Design review of a minibinder against a Caldilineaceae cupredoxin domain-containing protein

The binder covered a surface made mostly of loops on a cupredoxin domain-containing protein from Caldilineaceae. This patch offered a methionine and a tyrosine for nonpolar packing, along with an aspartate and exposed backbone for hydrogen bonding.

Target sequence: MMRALWCVAALALLLTGCSDSPGALTVAMKDMHFRQGEVHVRAGQQVTLRVVNEDGYAHAFDIDAFAIHRPLVAHETAEIIFTPEAAGQYTFYCGSPGHVAAGMTGLLIVEE

Starting binder, 68 residues: QPLTPDEKELARVLKKLGFDGLHNYLVRQMRKNPGKSAEDYVAFLKEMKGMSEAKAREALKVIKKILQ

The predicted pose of the binder on its target:
Amino acid sequence: MMRALWCVAALALLLTGCSDSPGALTVAMKDMHFRQGEVHVRAGQQVTLRVVNEDGYAHAFDIDAFAIHRPLVAHETAEIIFTPEAAGQYTFYCGSPGHVAAGMTGLLIVEE
Amino acid sequence: QPLTPDEKELARVLKKLGFDGLHNYLVRQMRKNPGKSAEDYVAFLKEMKGMSEAKAREALKVIKKILQ
Repeated sequence: MMRALWCVAALALLLTGCSDSPGALTVAMKDMHFRQGEVHVRAGQQVTLRVVNEDGYAHAFDIDAFAIHRPLVAHETAEIIFTPEAAGQYTFYCGSPGHVAAGMTGLLIVEE
Repeated sequence: QPLTPDEKELARVLKKLGFDGLHNYLVRQMRKNPGKSAEDYVAFLKEMKGMSEAKAREALKVIKKILQ
């Protein structure tokens, strides 16, 4: 008990590994806007975006430069993995009809 | 700013119609753009996936009350 249950107390540290997404960047959508207006990443490094629709209606996450077009239903969380090779500034947006006009845009800033 | 009673009704109607939370955007637009017409808001609503003519008409009734 003592070593096994004492290791169960230490095992609580091992069982908490599901609470974090190391290296993931979050982009959340709520009330017809992106909570993050700018997202900074590095050229040549793999990016994991955790994209969260916090609204009770559909959105999308789109970056034309990287051929990313991901529809999200109400309350969906999606993971998008890509490696931007060229430094620069790239628009991301919600491609749902009318949502760009409503202001659903942001910038992906790829740094050297 | 807290929601007025009519704005709360818009929230309840939109939630019933399958658009929970859309009232936050619409109320913000109505407060920022007091000259914008009910027809403008209905045109926006009709672009949304799943917003039938019947659903847009239900929302319009409450939008008209808010805009008076």

All structures and binding changes described here were predicted by computation, not observed in experiments.

In the starting model, the binder's loop residue Asp20 made a backbone-to-backbone hydrogen bond with target Gly56. On binder helix 2, Leu22 lay against target Tyr57, Tyr25 against target Met32 and Ala102, and both Asn24 and Arg28 hydrogen-bonded to target Asp31. On helix 3, Phe44 met target Met32 and Met48 met target Tyr57. Each variant was built from and compared with the incumbent, the best design up to that point. Residues belong to the binder unless marked as the target's.

1. The binder bearing N24K+E47T+K49Y was predicted to engage the target far less tightly than the starting design. No reliable bound arrangement emerged. Asn24 had hydrogen-bonded to target Asp31, whereas Glu47 had only grazed target Pro97 and Lys49 had no lasting partner. Replacing the short amide with a long lysine was therefore a plausible cause, despite the acidic neighbour, but it was not tested alone.

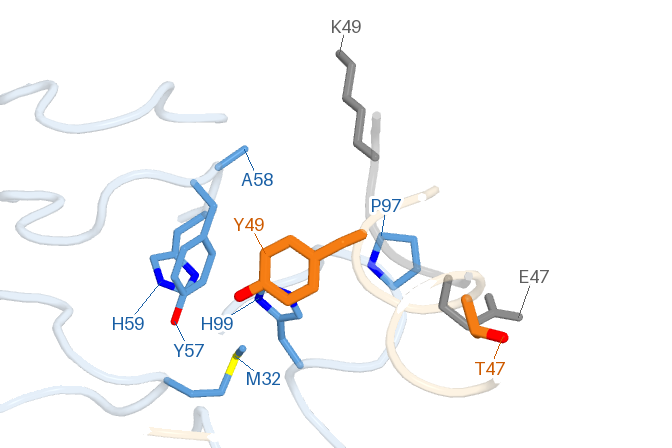
K49Y and E47T on the earlier design's pose near target Met32, Tyr57, Pro97 and His99, with old side chains gray, new ones orange and target residues blue. Dashes in these pictures mark polar contacts in a single prediction; the discussion ignores those that don't recur across predictions.

2. Against the incumbent, N24K+R28Y+F44E lost heavily on predicted affinity. The binder could not be placed with confidence. Both side chains that had hydrogen-bonded to target Asp31 were replaced, and a carboxylate took the place of the ring against target Met32. Any of these changes could have been costly.

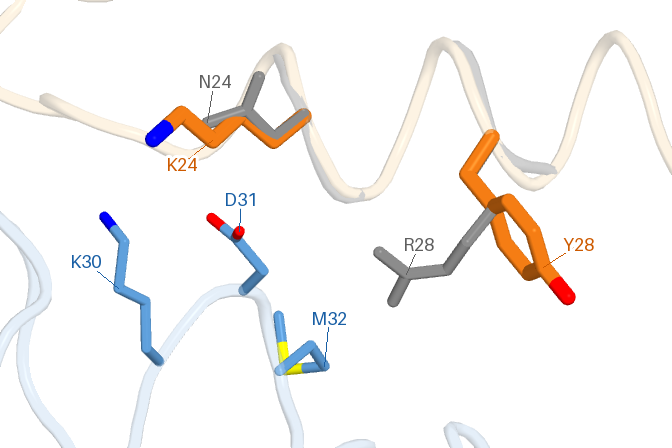
R28Y and N24K on the earlier design's pose, beside target Lys30, Asp31 and Met32.

3. The V42F+K49F variant was predicted to bind more strongly and became the incumbent. Phe49 settled against target Met32 and Tyr57, where lysine had made no lasting contact. Met48 moved from target Tyr57 to Gly98 and gained a backbone hydrogen bond to target His99, while Phe44 left target Met32. An aromatic ring suits methionine and tyrosine partners, so Phe49 was the likelier contributor, although Phe42, outside the interface, may have helped indirectly.

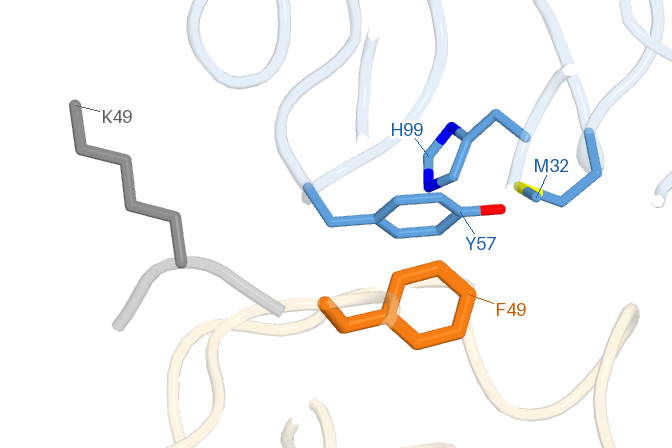
K49F among target Met32, Tyr57 and His99, with the old binder laid onto the new pose.

4. For R28K+E47T+M48D, the predicted outcome was a loss of affinity. Lys28 did not keep arginine's hydrogen bond to the backbone of target Asp31, suggesting that positive charge alone was insufficient. Asp48 retained the backbone bond to target His99 but gave up the packing against target Gly98. Thr47 brushed target Pro97 much as glutamate had, which left positions 28 and 48 as the main suspects.

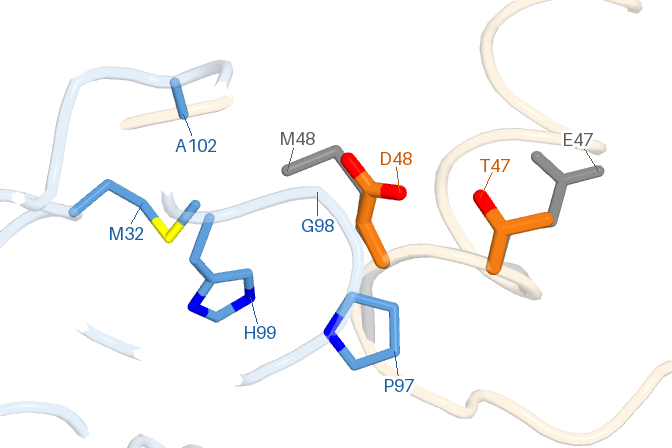
M48D and E47T near target Met32, Pro97, Gly98 and His99.

5. Once A43K+E47T was made, the binder was expected to grip the target about as tightly as the incumbent, which stayed in place. Position 43 remained out of contact, and position 47 still just reached target Pro97. This tolerance suggested that E47T had not driven the losses in variants 1 and 4.

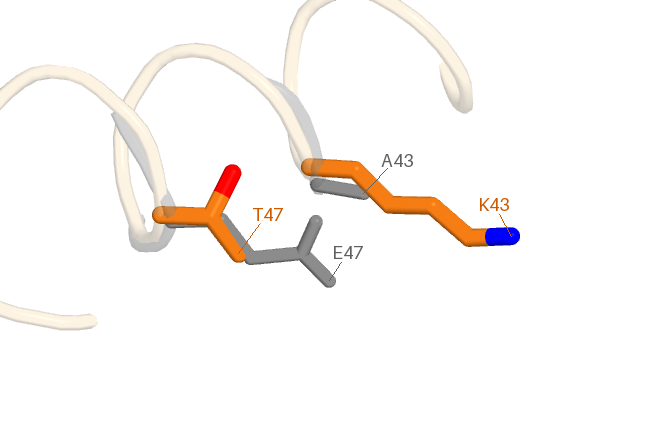
E47T and A43K, with no target residue near enough to draw.

6. The binder bearing D20L+L22Y+N24G was modelled as engaging the target far less tightly than the incumbent. It found no dependable position on the surface. Asp20 had bonded to target Gly56 through its backbone, but its side chain may have supported the loop's shape. Tyrosine may have been too bulky for Leu22's place against target Tyr57. Asn24 by now only skimmed target Asp31, though glycine there could have loosened helix 2.

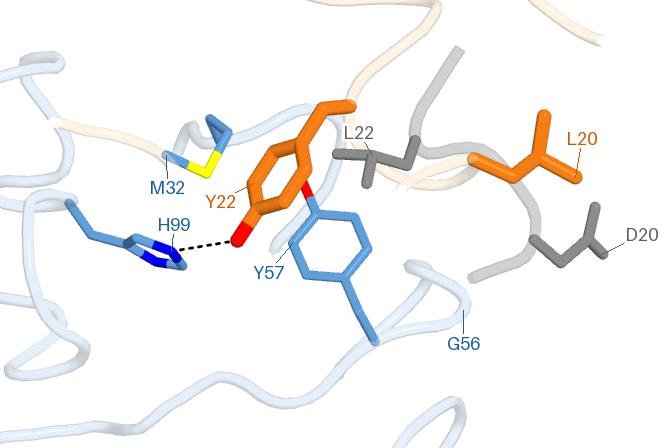
L22Y and D20L near target Met32, Gly56, Tyr57 and His99.

7. Against the incumbent, G18A+Y25L+M48L lost by a wide margin on computed affinity. No trustworthy complex was obtained. Gly18 had been in glancing contact with target Gly56, Tyr25 had covered target Met32, and Met48 had engaged target Gly98 and His99. Both leucines preserved hydrophobic character, so shape and reach may have mattered, as may the loop flexibility that glycine allows.

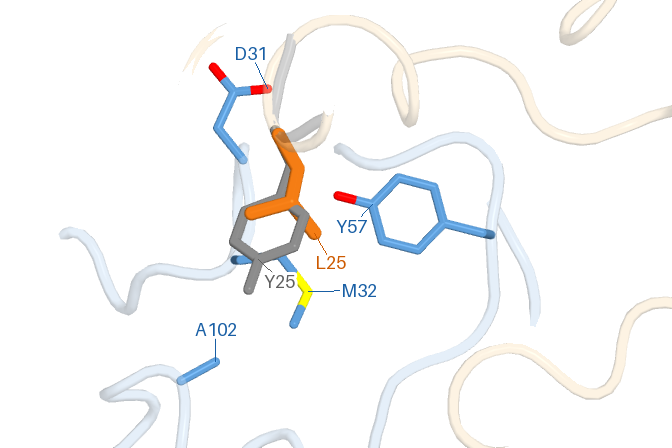
Y25L on the earlier design's pose, near target Asp31, Met32, Tyr57 and Ala102.

8. The A43E variant was predicted to bind about as strongly as the incumbent and was not kept. Neither alanine nor glutamate made a stable contact with the target. Together with the lysine in variant 5, this suggested that position 43 accepted either charge.

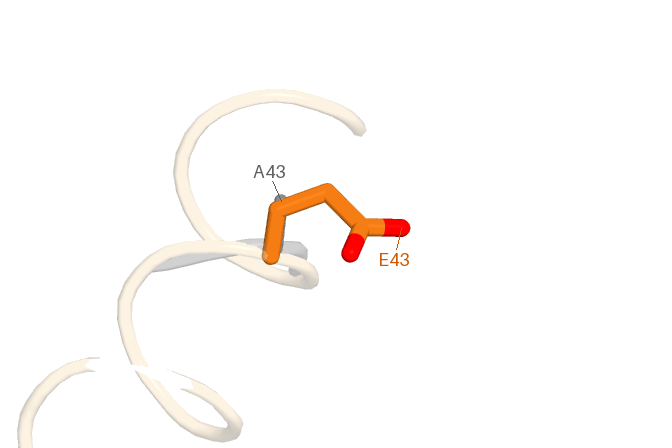
A43E, with no target residue within drawing range.

9. For F19A+Y25K, the prediction was a large loss of affinity. The binding geometry became uncertain. Tyr25 had given target Met32 a broad aromatic face, which a flexible, charged lysine would imitate poorly. Phe19 had only lightly touched target Gly56 and Tyr57, but its ring may have braced the binder's loop. The two effects could not be separated.

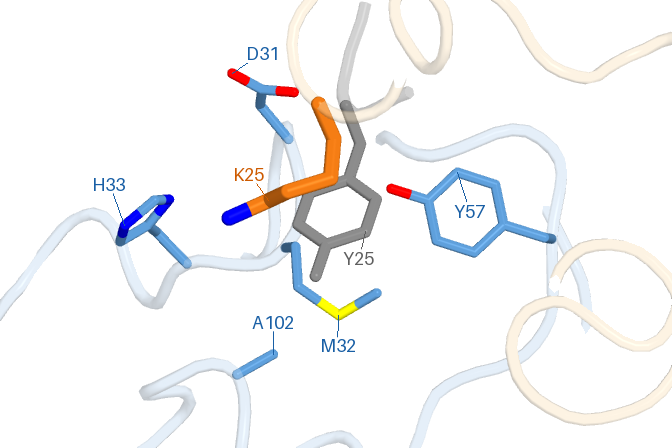
Y25K near target Asp31, Met32, His33, Tyr57 and Ala102.

10. With D20K+F49T, the binder was expected to grip the target far more loosely than the incumbent. No convincing bound structure remained. Threonine was probably too small and polar to span target Met32 and Tyr57 as Phe49 had. The charge reversal at position 20 could also have disturbed the loop that bonded to target Gly56.

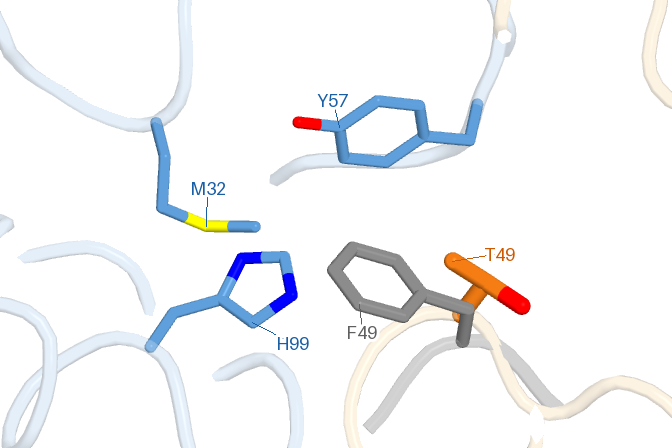
F49T beside target Met32, Tyr57 and His99.

11. The binder bearing Q29M was predicted to engage the target about as tightly as the incumbent, and the substitution was dropped. Although next to Arg28 on helix 2, neither glutamine nor methionine held a target contact, so the added hydrophobicity apparently had no partner.

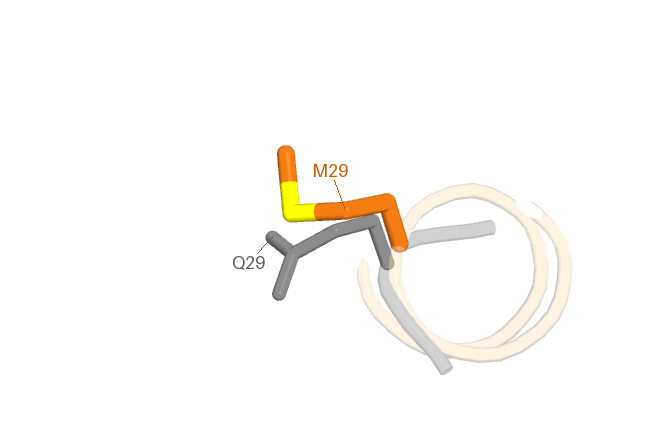
Q29M, with no target residue close enough to show.

12. Against the incumbent, R28V+M48R lost heavily on predicted affinity. The model could not settle on a placement. Valine had no side-chain donor to replace Arg28's bond to the backbone of target Asp31, and arginine put a bulky charged group where Met48 had fitted against target Gly98. Either change might have accounted for the loss.

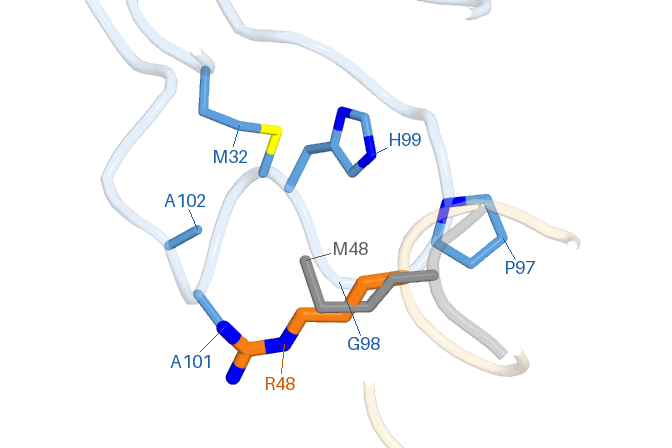
M48R near target Met32, Pro97, Gly98, His99 and Ala102.

13. The M48I variant was predicted to bind far less strongly than the incumbent. This substitution alone removed any reliable binding mode. Methionine's slender chain had rested on target Gly98, alongside a backbone bond to target His99, and isoleucine's branch near the backbone may have obstructed that close approach. Even aspartate had preserved the bond in variant 4, so hydrophobicity alone did not appear to satisfy this position.

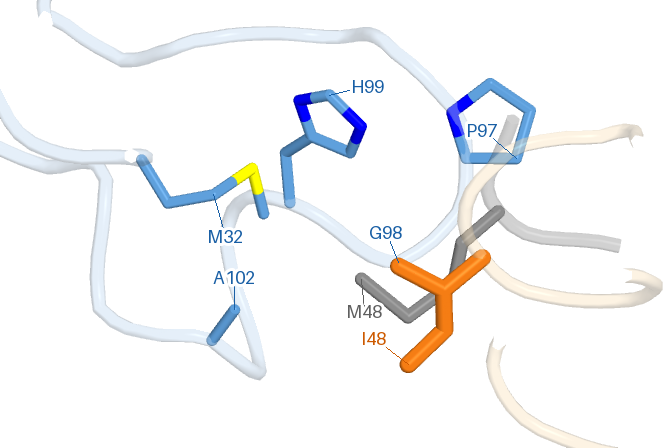
M48I beside target Met32, Pro97, Gly98, His99 and Ala102.

14. For K16E+F49P+L67K, the computed outcome was a large loss of affinity. Pro49 lay against target Ser96 and Pro97 instead of Met32 and Tyr57, and Met48 lost its hold on target Gly98 and His99. New packing of Phe19, Phe44 and Glu47 against target Tyr57, Met32 and Pro97, respectively, did not compensate. Proline removed the aromatic ring and probably distorted helix 3, though the other substitutions, both outside the interface, might have affected the fold.

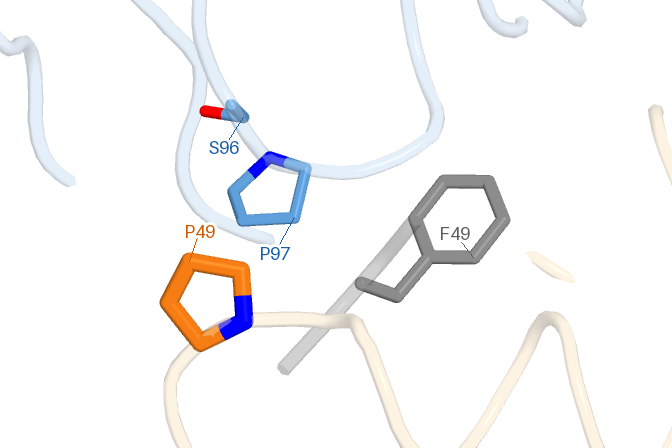
F49P near target Ser96 and Pro97, with the old binder laid onto the new pose.

15. Once F19H+D20N+R28Y was made, the binder was expected to hold the target much more loosely than the incumbent. Its position on the target was no longer well defined. Histidine and asparagine changed the chemistry of the loop facing target Gly56 and Tyr57, while tyrosine was unlikely to reproduce arginine's bond to the backbone of target Asp31. No single cause was isolated.

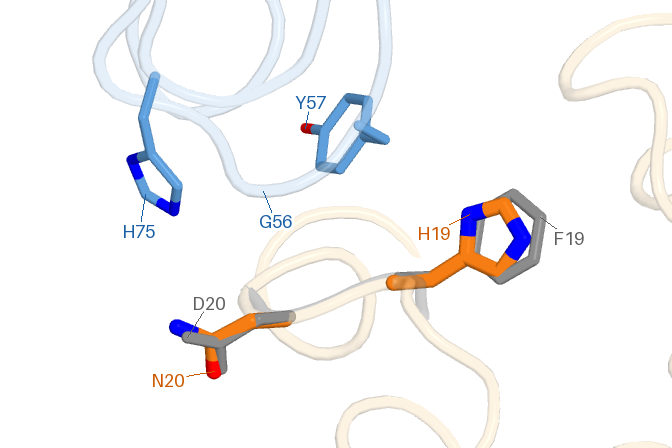
D20N and F19H on the earlier design's pose, near target Gly56, Tyr57 and His75.

16. The binder bearing D6A+E47V+L60K was predicted to engage the target more tightly than the incumbent, and all three substitutions were carried forward. Positions 6 and 60, on helices 1 and 4, stayed out of contact, and Val47 grazed target Pro97 as glutamate had. The new contact appeared at Phe49, which now also leaned on target His99. A small adjustment of helix 3 was a possible explanation, but no one substitution could be credited.

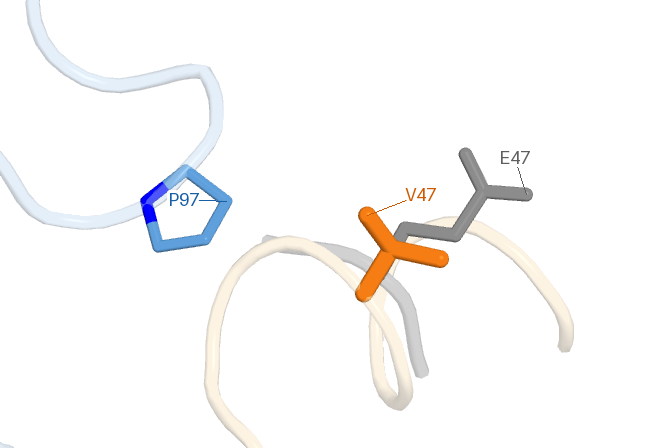
E47V beside target Pro97.

17. Against the new incumbent, R28M+V47K lost on predicted affinity. Arg28 had by then formed a salt bridge with target Asp31 as well as the hydrogen bond to its backbone, and methionine could supply neither. Lys47 kept the marginal contact with target Pro97, so the missing guanidinium group was the likelier cause.

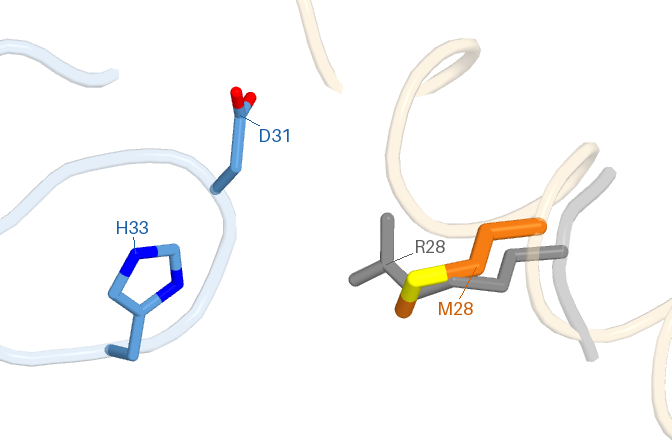
R28M near target Asp31 and His33.

18. For F44M, the predicted outcome was a gain of affinity, and the variant became the incumbent. Neither the outgoing phenylalanine nor the methionine held a persistent target contact, so contacts at this position did not explain the gain. A more flexible side chain may have helped helix 3 seat Met48 and Phe49.

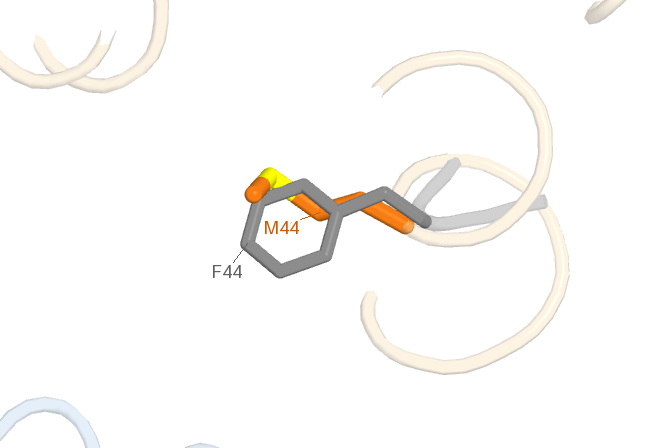
F44M, with no target residue near enough to appear.

The best design overall was variant 18, which carried D6A+V42F+F44M+E47V+K49F+L60K. It was predicted to bind far better than the starting design, with a confidently modelled interface.

Final sequence: QPLTPAEKELARVLKKLGFDGLHNYLVRQMRKNPGKSAEDYFAMLKVMFGMSEAKAREAKKVIKKILQ

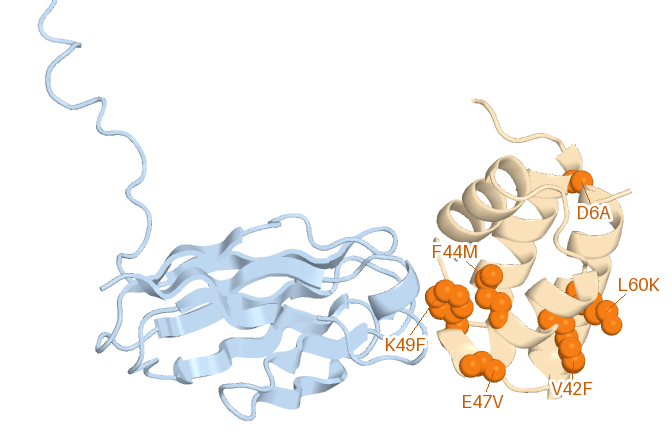
The whole final complex, with the target pale blue, the binder pale orange and the side chains that differ from the start as orange spheres.

The predictions favored a nonpolar centre around target Met32 and Tyr57, flanked by hydrogen bonds. An aromatic Phe49 spanned target Met32, Tyr57 and His99, supported by the ring of Tyr25 on target Met32 and the aliphatic Leu22 on target Tyr57. Position 48 favored unbranched methionine, which fitted against target Gly98 and His99 and made a backbone bond to the latter. Position 28 favored arginine, which engaged both the backbone and the carboxylate of target Asp31, while the loop at Asp20 paired its backbone with target Gly56. Of these positions, only 48 was tested alone, so the other preferences were inferred from combined substitutions.

The predictions also favored methionine at position 44, outside the direct interface, and tolerated the changes tried at 29 and 43 as well as threonine or valine at 47. They argued against branched or charged residues at 48, threonine or proline at 49, lysine at 24, replacing Tyr25 or Arg28, and reworking the stretch from Gly18 to Leu22.